# A nanobody against a Sphingobacterium response regulator

The starting design is a 118-residue nanobody that sits against a methionine-rich helix and a neighboring loop of its target, a response regulator from Sphingobacterium. All structures and effects on binding described here are computed, not measured.

Target sequence: MENKTVFICDDDSTIVDMLQMLLEMSGYDTIIETNSLNALGVIREKKPDVILLDIWMPMLSGDELIRKIREDKELKELFIICISASKDGKEVAFRAGANRFIAKPFDINDLLEAVESSSHLDEGVK

Starting nanobody: QWQLVESGGGLVQAGGSLRLSCTASGFTLSDTISGWYRQTAGNEREWVAFIPPEGYTTYADSVKGRFTISRDNAKNTVYLQMNSLKPEDTAVYYCATTYIYRIGGFSWGQGTPVTVSS

The two are predicted to dock like this:
């Protein structure tokens, strides 16, 4: 198989291009979506390996997107990492069904470890 | 106290060149991702280029082949060489940095205006 694909949904234009650069330098393919209303359609079409998203986005929030993903028979097992500056973001993310949470600002190595851990989902993901 | 100070902006005719500089004081750029953003009136800041601590430089499609980002660690300075300038490149240019261990914790410069006349 080729590289894992990471779908990035975050409306913060100052960080998304940086995330794309960092992930691609680390051997991942990326898809960026800055409008959360488009996210579910793109996910269904592209079937990424990992979803990286911000909780607080205009129009459709990250927790609502996660719930929609978990309700979908074909998408419900996708690996979802939330990134958020919100103090309450961690509990919101996990209640919605996220696999990992990363607080902004973050160490890139923590993000890379989280993305890589999606390969161990069936071996006791914590 | 740490700062980023941009310089090198100004008025230039289309087809011309400018070199922007961004010098850090109070911290070092060697462990940072540094970049340039630009902002036109009425719009959000737009990414232009990044230079990571290691690896290769990246550019927005609109500037690829015309702009080159570089860094001189000894001078603690990041540069943006802008060639073949177009009126569409008119903007206030901002230098931004973040540490690789604090992604999303950007330090920003004050901005340096660039005007490209036709």

Numbering is sequential along each chain. The binder's Ile33 in CDR1 and Phe50, Pro52, Tyr56 and Thr58 in CDR2 cover the target's helical patch of Met18, Met21, Leu22 and Met25, while framework aromatics meet target Thr14 and Asp17. CDR3 forms backbone hydrogen bonds with target residues 106 to 108, and its Ile103 packs between loop and helix.

Each candidate mutates the best nanobody so far, called the incumbent.

## Tyr101 to Ile, Ile103 to Leu, Gly105 to Phe

Following these mutations, the predicted complex is far less stable, and no reliable binding position emerges. Binder Ile103 nestles among target Ile15, Met18, Leu22, Phe106 and Ile108, where leucine's different branching might fit poorly, although either companion mutation could be responsible. The starting design stays.

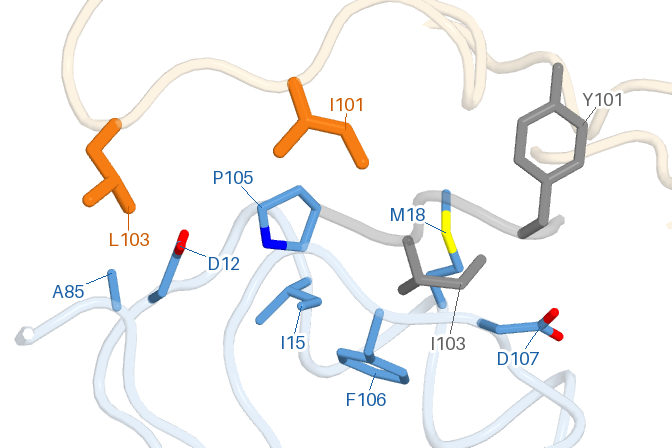
Ile103 to Leu and Tyr101 to Ile are overlaid on the earlier pose near target Met18, Phe106 and Asp107, with old side chains gray, new ones orange and target residues blue. The close-ups each come from a single predicted structure, whose polar contacts are dashed; the discussion ignores those that don't recur across predictions.

## Ile33 to Ala, Phe50 to Val, Phe106 to Tyr

Relative to the incumbent, this trio seems to strongly disfavor complex formation, leaving the modelled orientation uncertain. All three original side chains touch target Met18. Shrinking two and adding a hydroxyl to the third plausibly weakens its hydrophobic cover.

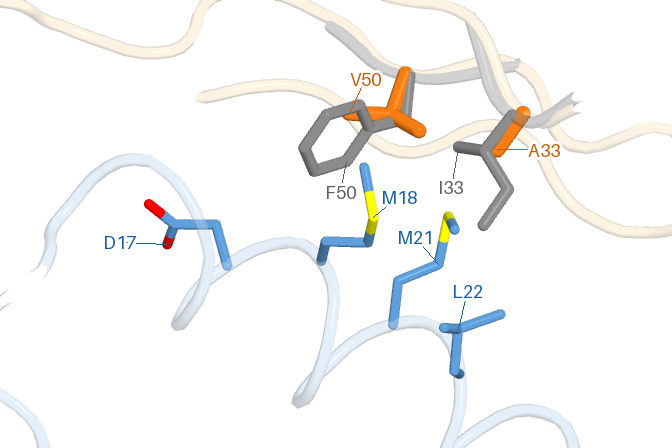
Phe50 to Val and Ile33 to Ala are overlaid on the earlier pose beside target Met18, Met21 and Leu22.

## Phe50 to His, Tyr56 to Asn, Gly105 to Pro

These mutations appear to severely impair predicted binding, and the candidate cannot be placed with confidence. Binder Phe50 and Tyr56 rest on target methionines, whose polarizable sulfur suits aromatic rings. Smaller, more polar replacements may forfeit that packing.

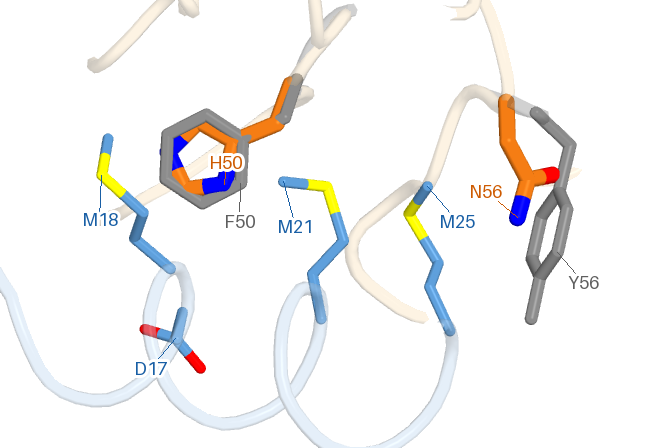
Phe50 to His and Tyr56 to Asn are superimposed on the earlier pose near target Met18, Met21 and Met25.

## Phe50 to Val, Pro52 to Ile, Thr98 to Val, Ile100 to Tyr

Next to the incumbent, this variant is predicted to bind far worse, with no dependable geometry. The new side chains are largely hydrophobic, suggesting that shape also matters. Valine at 50, for instance, offers target Asp17, Met18 and Met21 much less surface than the ring does.

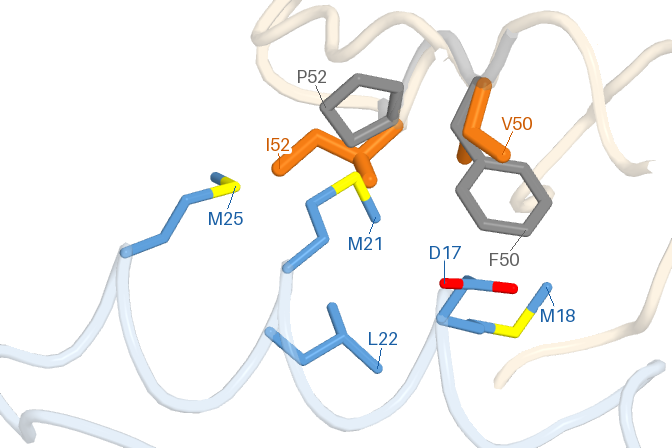
Phe50 to Val and Pro52 to Ile are overlaid on the earlier pose beside target Asp17, Met21 and Met25.

## Ile33 to Lys, Phe50 to Pro, Tyr56 to Ile

If we introduce these mutations, we see much looser predicted binding and no settled pose. Lysine brings a charge to a position facing target Met18, Met21 and Leu22, while proline removes an aromatic ring and may distort the binder's strand.

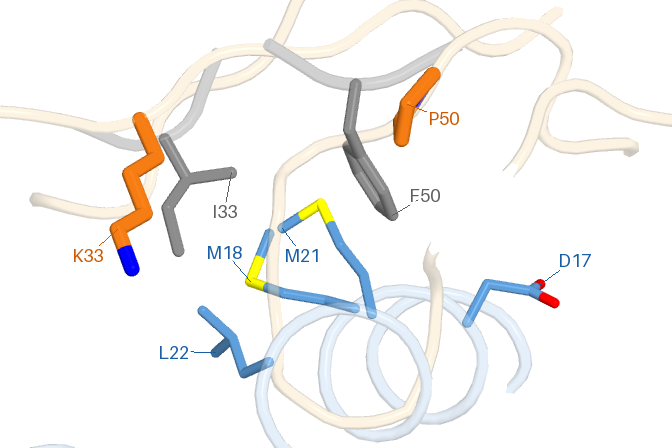
Ile33 to Lys and Phe50 to Pro are superimposed on the earlier pose near target Met18, Met21 and Leu22.

## Pro52 to Gly, Glu54 to Arg, Ile103 to Thr

Following these changes, the modelled complex is much less stable and its arrangement uncertain. Binder Glu54 only grazes target Met25, so likelier causes are the lost side chain at 52 and a hydroxyl in the nonpolar surroundings of 103.

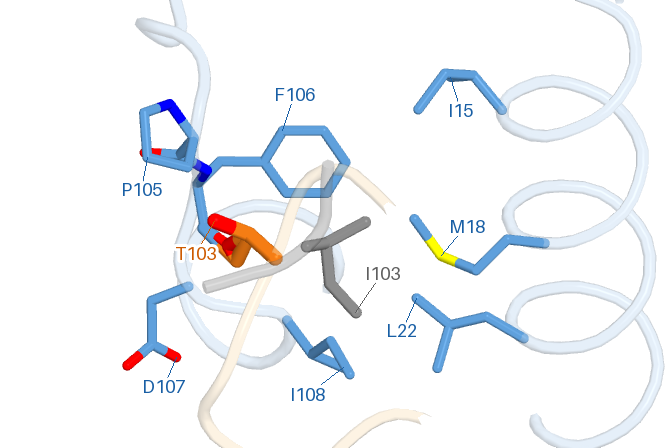
Ile103 to Thr is shown among target Ile15, Met18, Leu22, Phe106 and Ile108.

## Ile100 to Thr, Tyr101 to His, Phe106 to Leu

Relative to the incumbent, this set is predicted to sharply disfavor complex formation, without a trustworthy pose. Binder Ile100 and Tyr101 pair with the target backbone at Ile108 and Asp107, and binder Phe106 covers target Thr14 and Met18. Trimming all three may loosen CDR3 from both loop and helix.

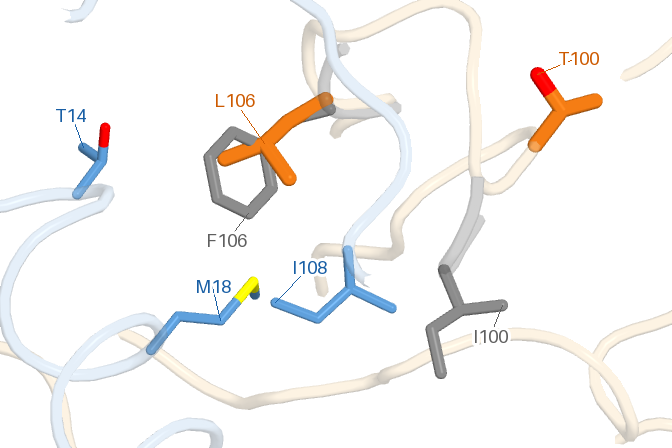
Phe106 to Leu and Ile100 to Thr are overlaid on the earlier pose beside target Thr14, Met18 and Ile108.

## Asp31 to Asn, Ser34 to Gly, Pro52 to Leu

Together, these mutations appear to improve predicted binding. Leu52 meets the same target residues as proline, Met21 and Met25, and its longer, flexible side chain may fit them better. Positions 31 and 34 make no lasting target contact before or after, but could influence the shape of CDR1. This candidate becomes the incumbent.

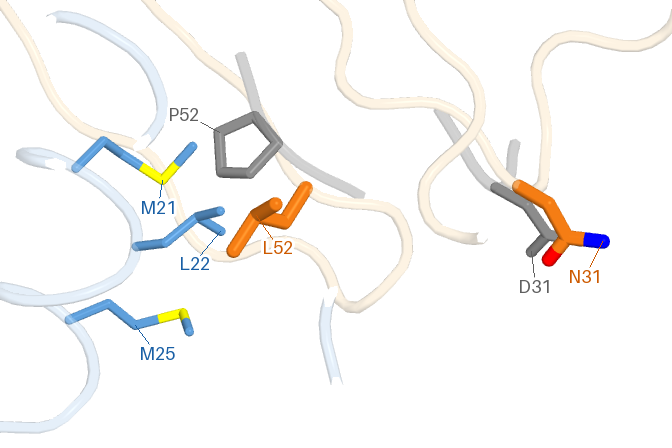
Pro52 to Leu and Asp31 to Asn are shown with target Met21, Leu22 and Met25.

## Tyr56 to Arg, Tyr101 to Arg

Next to the incumbent, the double arginine variant is predicted to bind better. Arg56 preserves the packing against target Met25 and adds a hydrogen bond to its backbone, while binder Thr58 now reaches that methionine too. Arg101 still lies against target Asp107 and adds a salt bridge.

Arginine probably suits these sites because its aliphatic stem can pack while its charged tip finds a polar partner. Both mutations are carried forward, their separate contributions unknown.

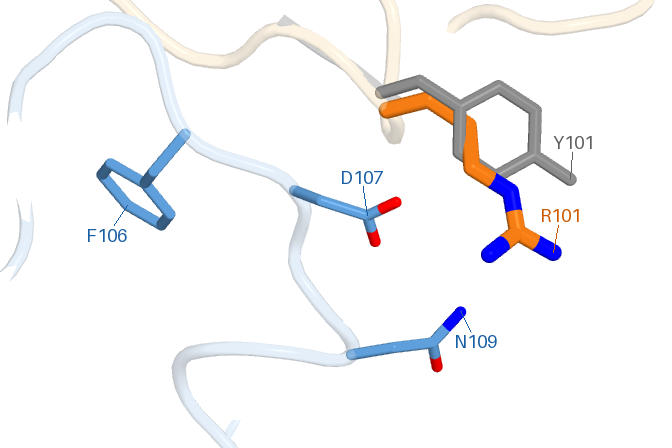
Tyr101 to Arg is shown with target Phe106, Asp107 and Asn109.

## Ile33 to Leu, Ile103 to Phe

If we introduce this pair, predicted binding becomes far looser and the pose unreliable. In the incumbent, Ile33 touches target Met18 and Leu22, and Ile103 touches target Met18, Phe106 and Ile108. Both replacements are nonpolar, so at least one site probably depends on isoleucine's size or β-branching.

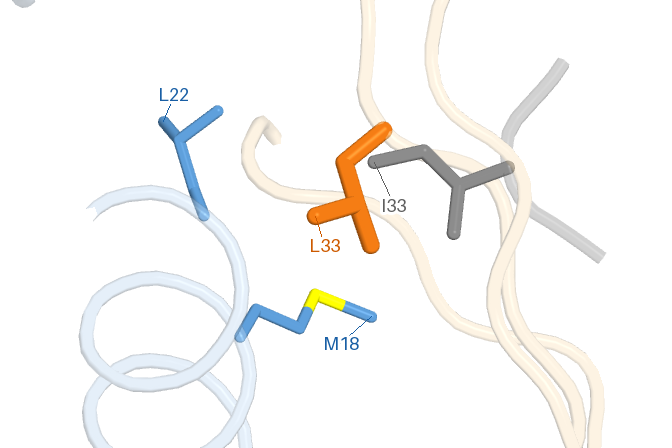
Ile33 to Leu is shown beside target Met18 and Leu22.

## Arg101 to Asn, Ile103 to Lys

Following these mutations, the computed complex is far less stable, with no clear binding mode. Neutral asparagine cannot reproduce the salt bridge to target Asp107, and lysine would bring a charge against target Met18, Phe106 and Ile108. Either could be costly.

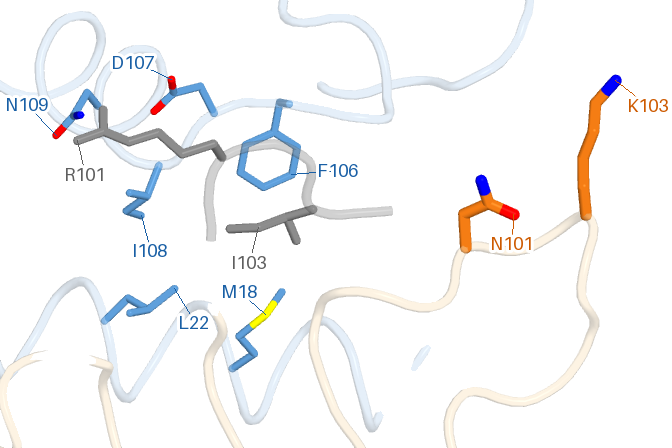
Ile103 to Lys and Arg101 to Asn are overlaid on the earlier pose near target Met18, Phe106 and Asp107.

## Leu52 to Phe, Arg101 to Lys, Gly104 to Phe

Relative to the incumbent, this combination seems to disfavor complex formation in the model. Phe52 adds target Leu22 to its Met25 contact, but binder Ile33 loses Leu22. Lys101 keeps the salt bridge to target Asp107 without arginine's packing, and Phe104 reaches target Ala85, Lys104 and Pro105. The added bulk may disturb the existing fit, and the candidate is set aside.

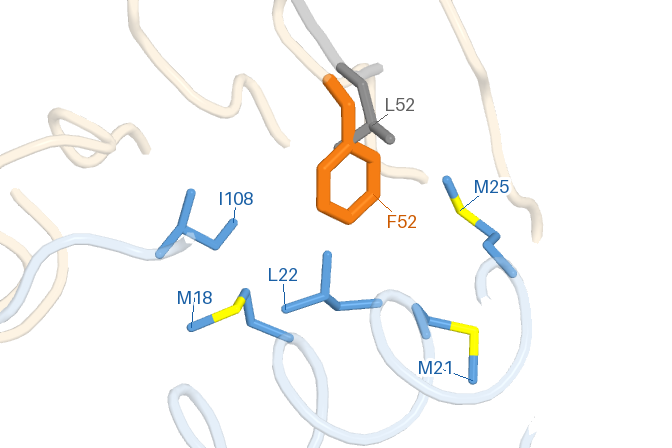
Leu52 to Phe is shown with target Met21, Leu22 and Met25.

## Thr58 to Ala, Tyr99 to His, Ile100 to Val, Gly105 to Asp

These mutations appear to improve computed binding. Asp105 gains packing against target Pro105, while position 99 remains without steady contact. Ala58 largely withdraws from target Met21 and Met25, and Val100 keeps only its backbone hydrogen bond to target Ile108.

Elsewhere, binder Ile33 loses target Leu22, and binder Tyr37 and Arg56 lose hydrogen bonds to target Asp17 and Met25, respectively. The contacts do not explain the gain. All four mutations are carried forward.

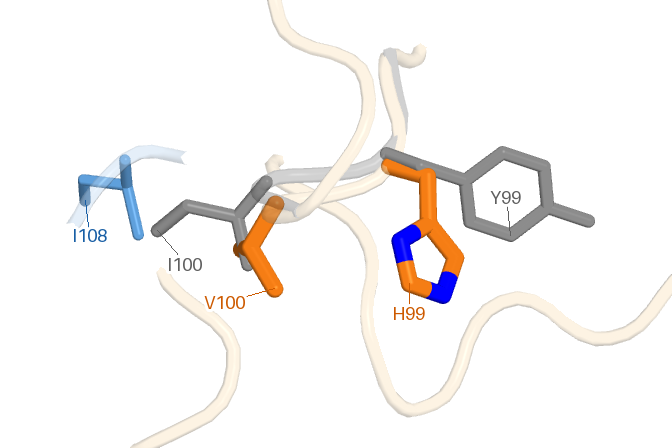
Ile100 to Val and Tyr99 to His are shown with target Ile108.

## Arg56 to Lys, Arg102 to Asn, Phe106 to Arg

Next to the incumbent, this variant is expected to bind far worse. Lys56 and Asn102 retain their predecessors' contacts. Arg106, however, trades packing against target Thr14, Ile15 and Met18 for a hydrogen bond to the Thr14 backbone. That lost cover is the likeliest cause, although the contacts of binder Ile33 and Ile103 also shift.

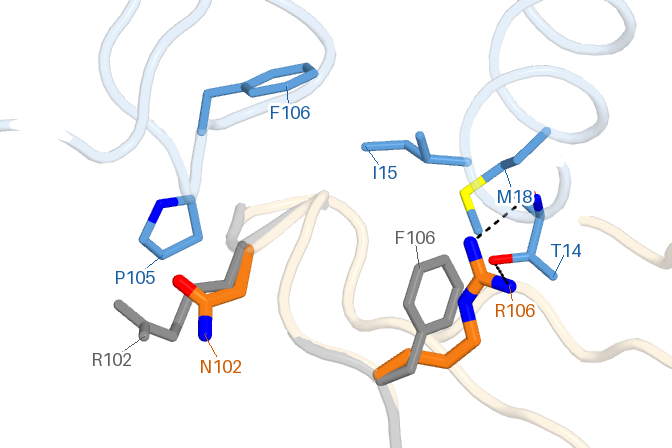
Phe106 to Arg and Arg102 to Asn are shown with target Thr14, Ile15, Met18 and Pro105.

## Ile33 to Met, Arg56 to Phe, Arg102 to Tyr

If we introduce these mutations, we see much looser modelled binding. Met33 keeps target Met18 but exchanges Met21 for Leu22. Phe56 and Tyr102 preserve the earlier contacts, and binder Val100 and Arg101 even gain interactions. The contacts offer little explanation, though removing two positive charges may weaken attraction to this acidic target.

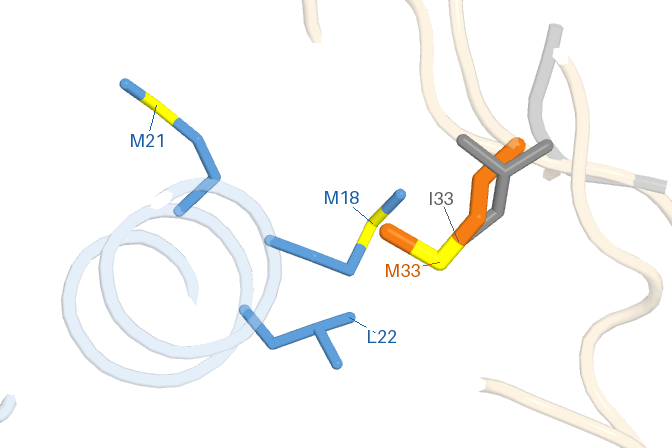
Ile33 to Met is shown beside target Met18, Met21 and Leu22.

## The final design

The best design is the candidate that adds Thr58 to Ala, Tyr99 to His, Ile100 to Val and Gly105 to Asp to the previously retained Asn31, Gly34, Leu52, Arg56 and Arg101. It is predicted to bind far better than the start, with a confidently modelled interface.

Final sequence: QWQLVESGGGLVQAGGSLRLSCTASGFTLSNTIGGWYRQTAGNEREWVAFILPEGRTAYADSVKGRFTISRDNAKNTVYLQMNSLKPEDTAVYYCATTHVRRIGDFSWGQGTPVTVSS

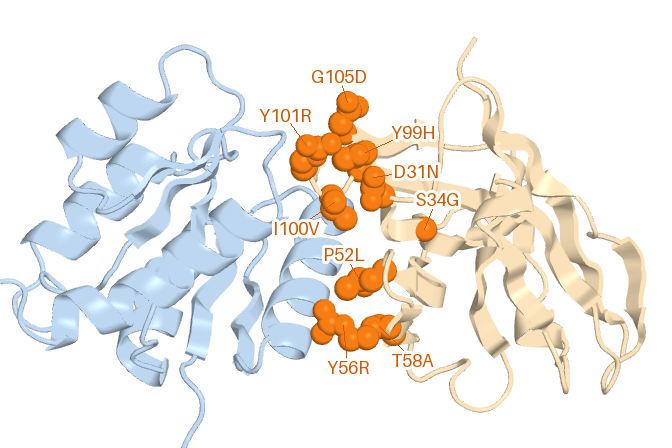
The final complex shows the target in pale blue and the binder in pale orange, with side chains that differ from the start as orange spheres.

## What this target wants

The predictions favor closely fitted hydrophobic cover for the target helix, supplied by binder Ile33, Phe50 and Phe106 and flanked by Trp47 and Trp108. They also favor CDR3 backbone pairing through positions 100, 102 and 103, with Ile103 against target Phe106 and Ile108.

The periphery allows more change. Favored designs carry Leu52 and Arg56 at target Met25, Asp105 at target Pro105, and Arg101 at target Asp107, although the final model shows packing there without the salt bridge.

The predictions argue against shrinking, charging or reshaping binder positions 33, 50, 103 and 106. Every candidate that alters one fares far worse, even with nonpolar replacements. Because mutations always come in groups, this is a consistent pattern rather than proof for any single residue.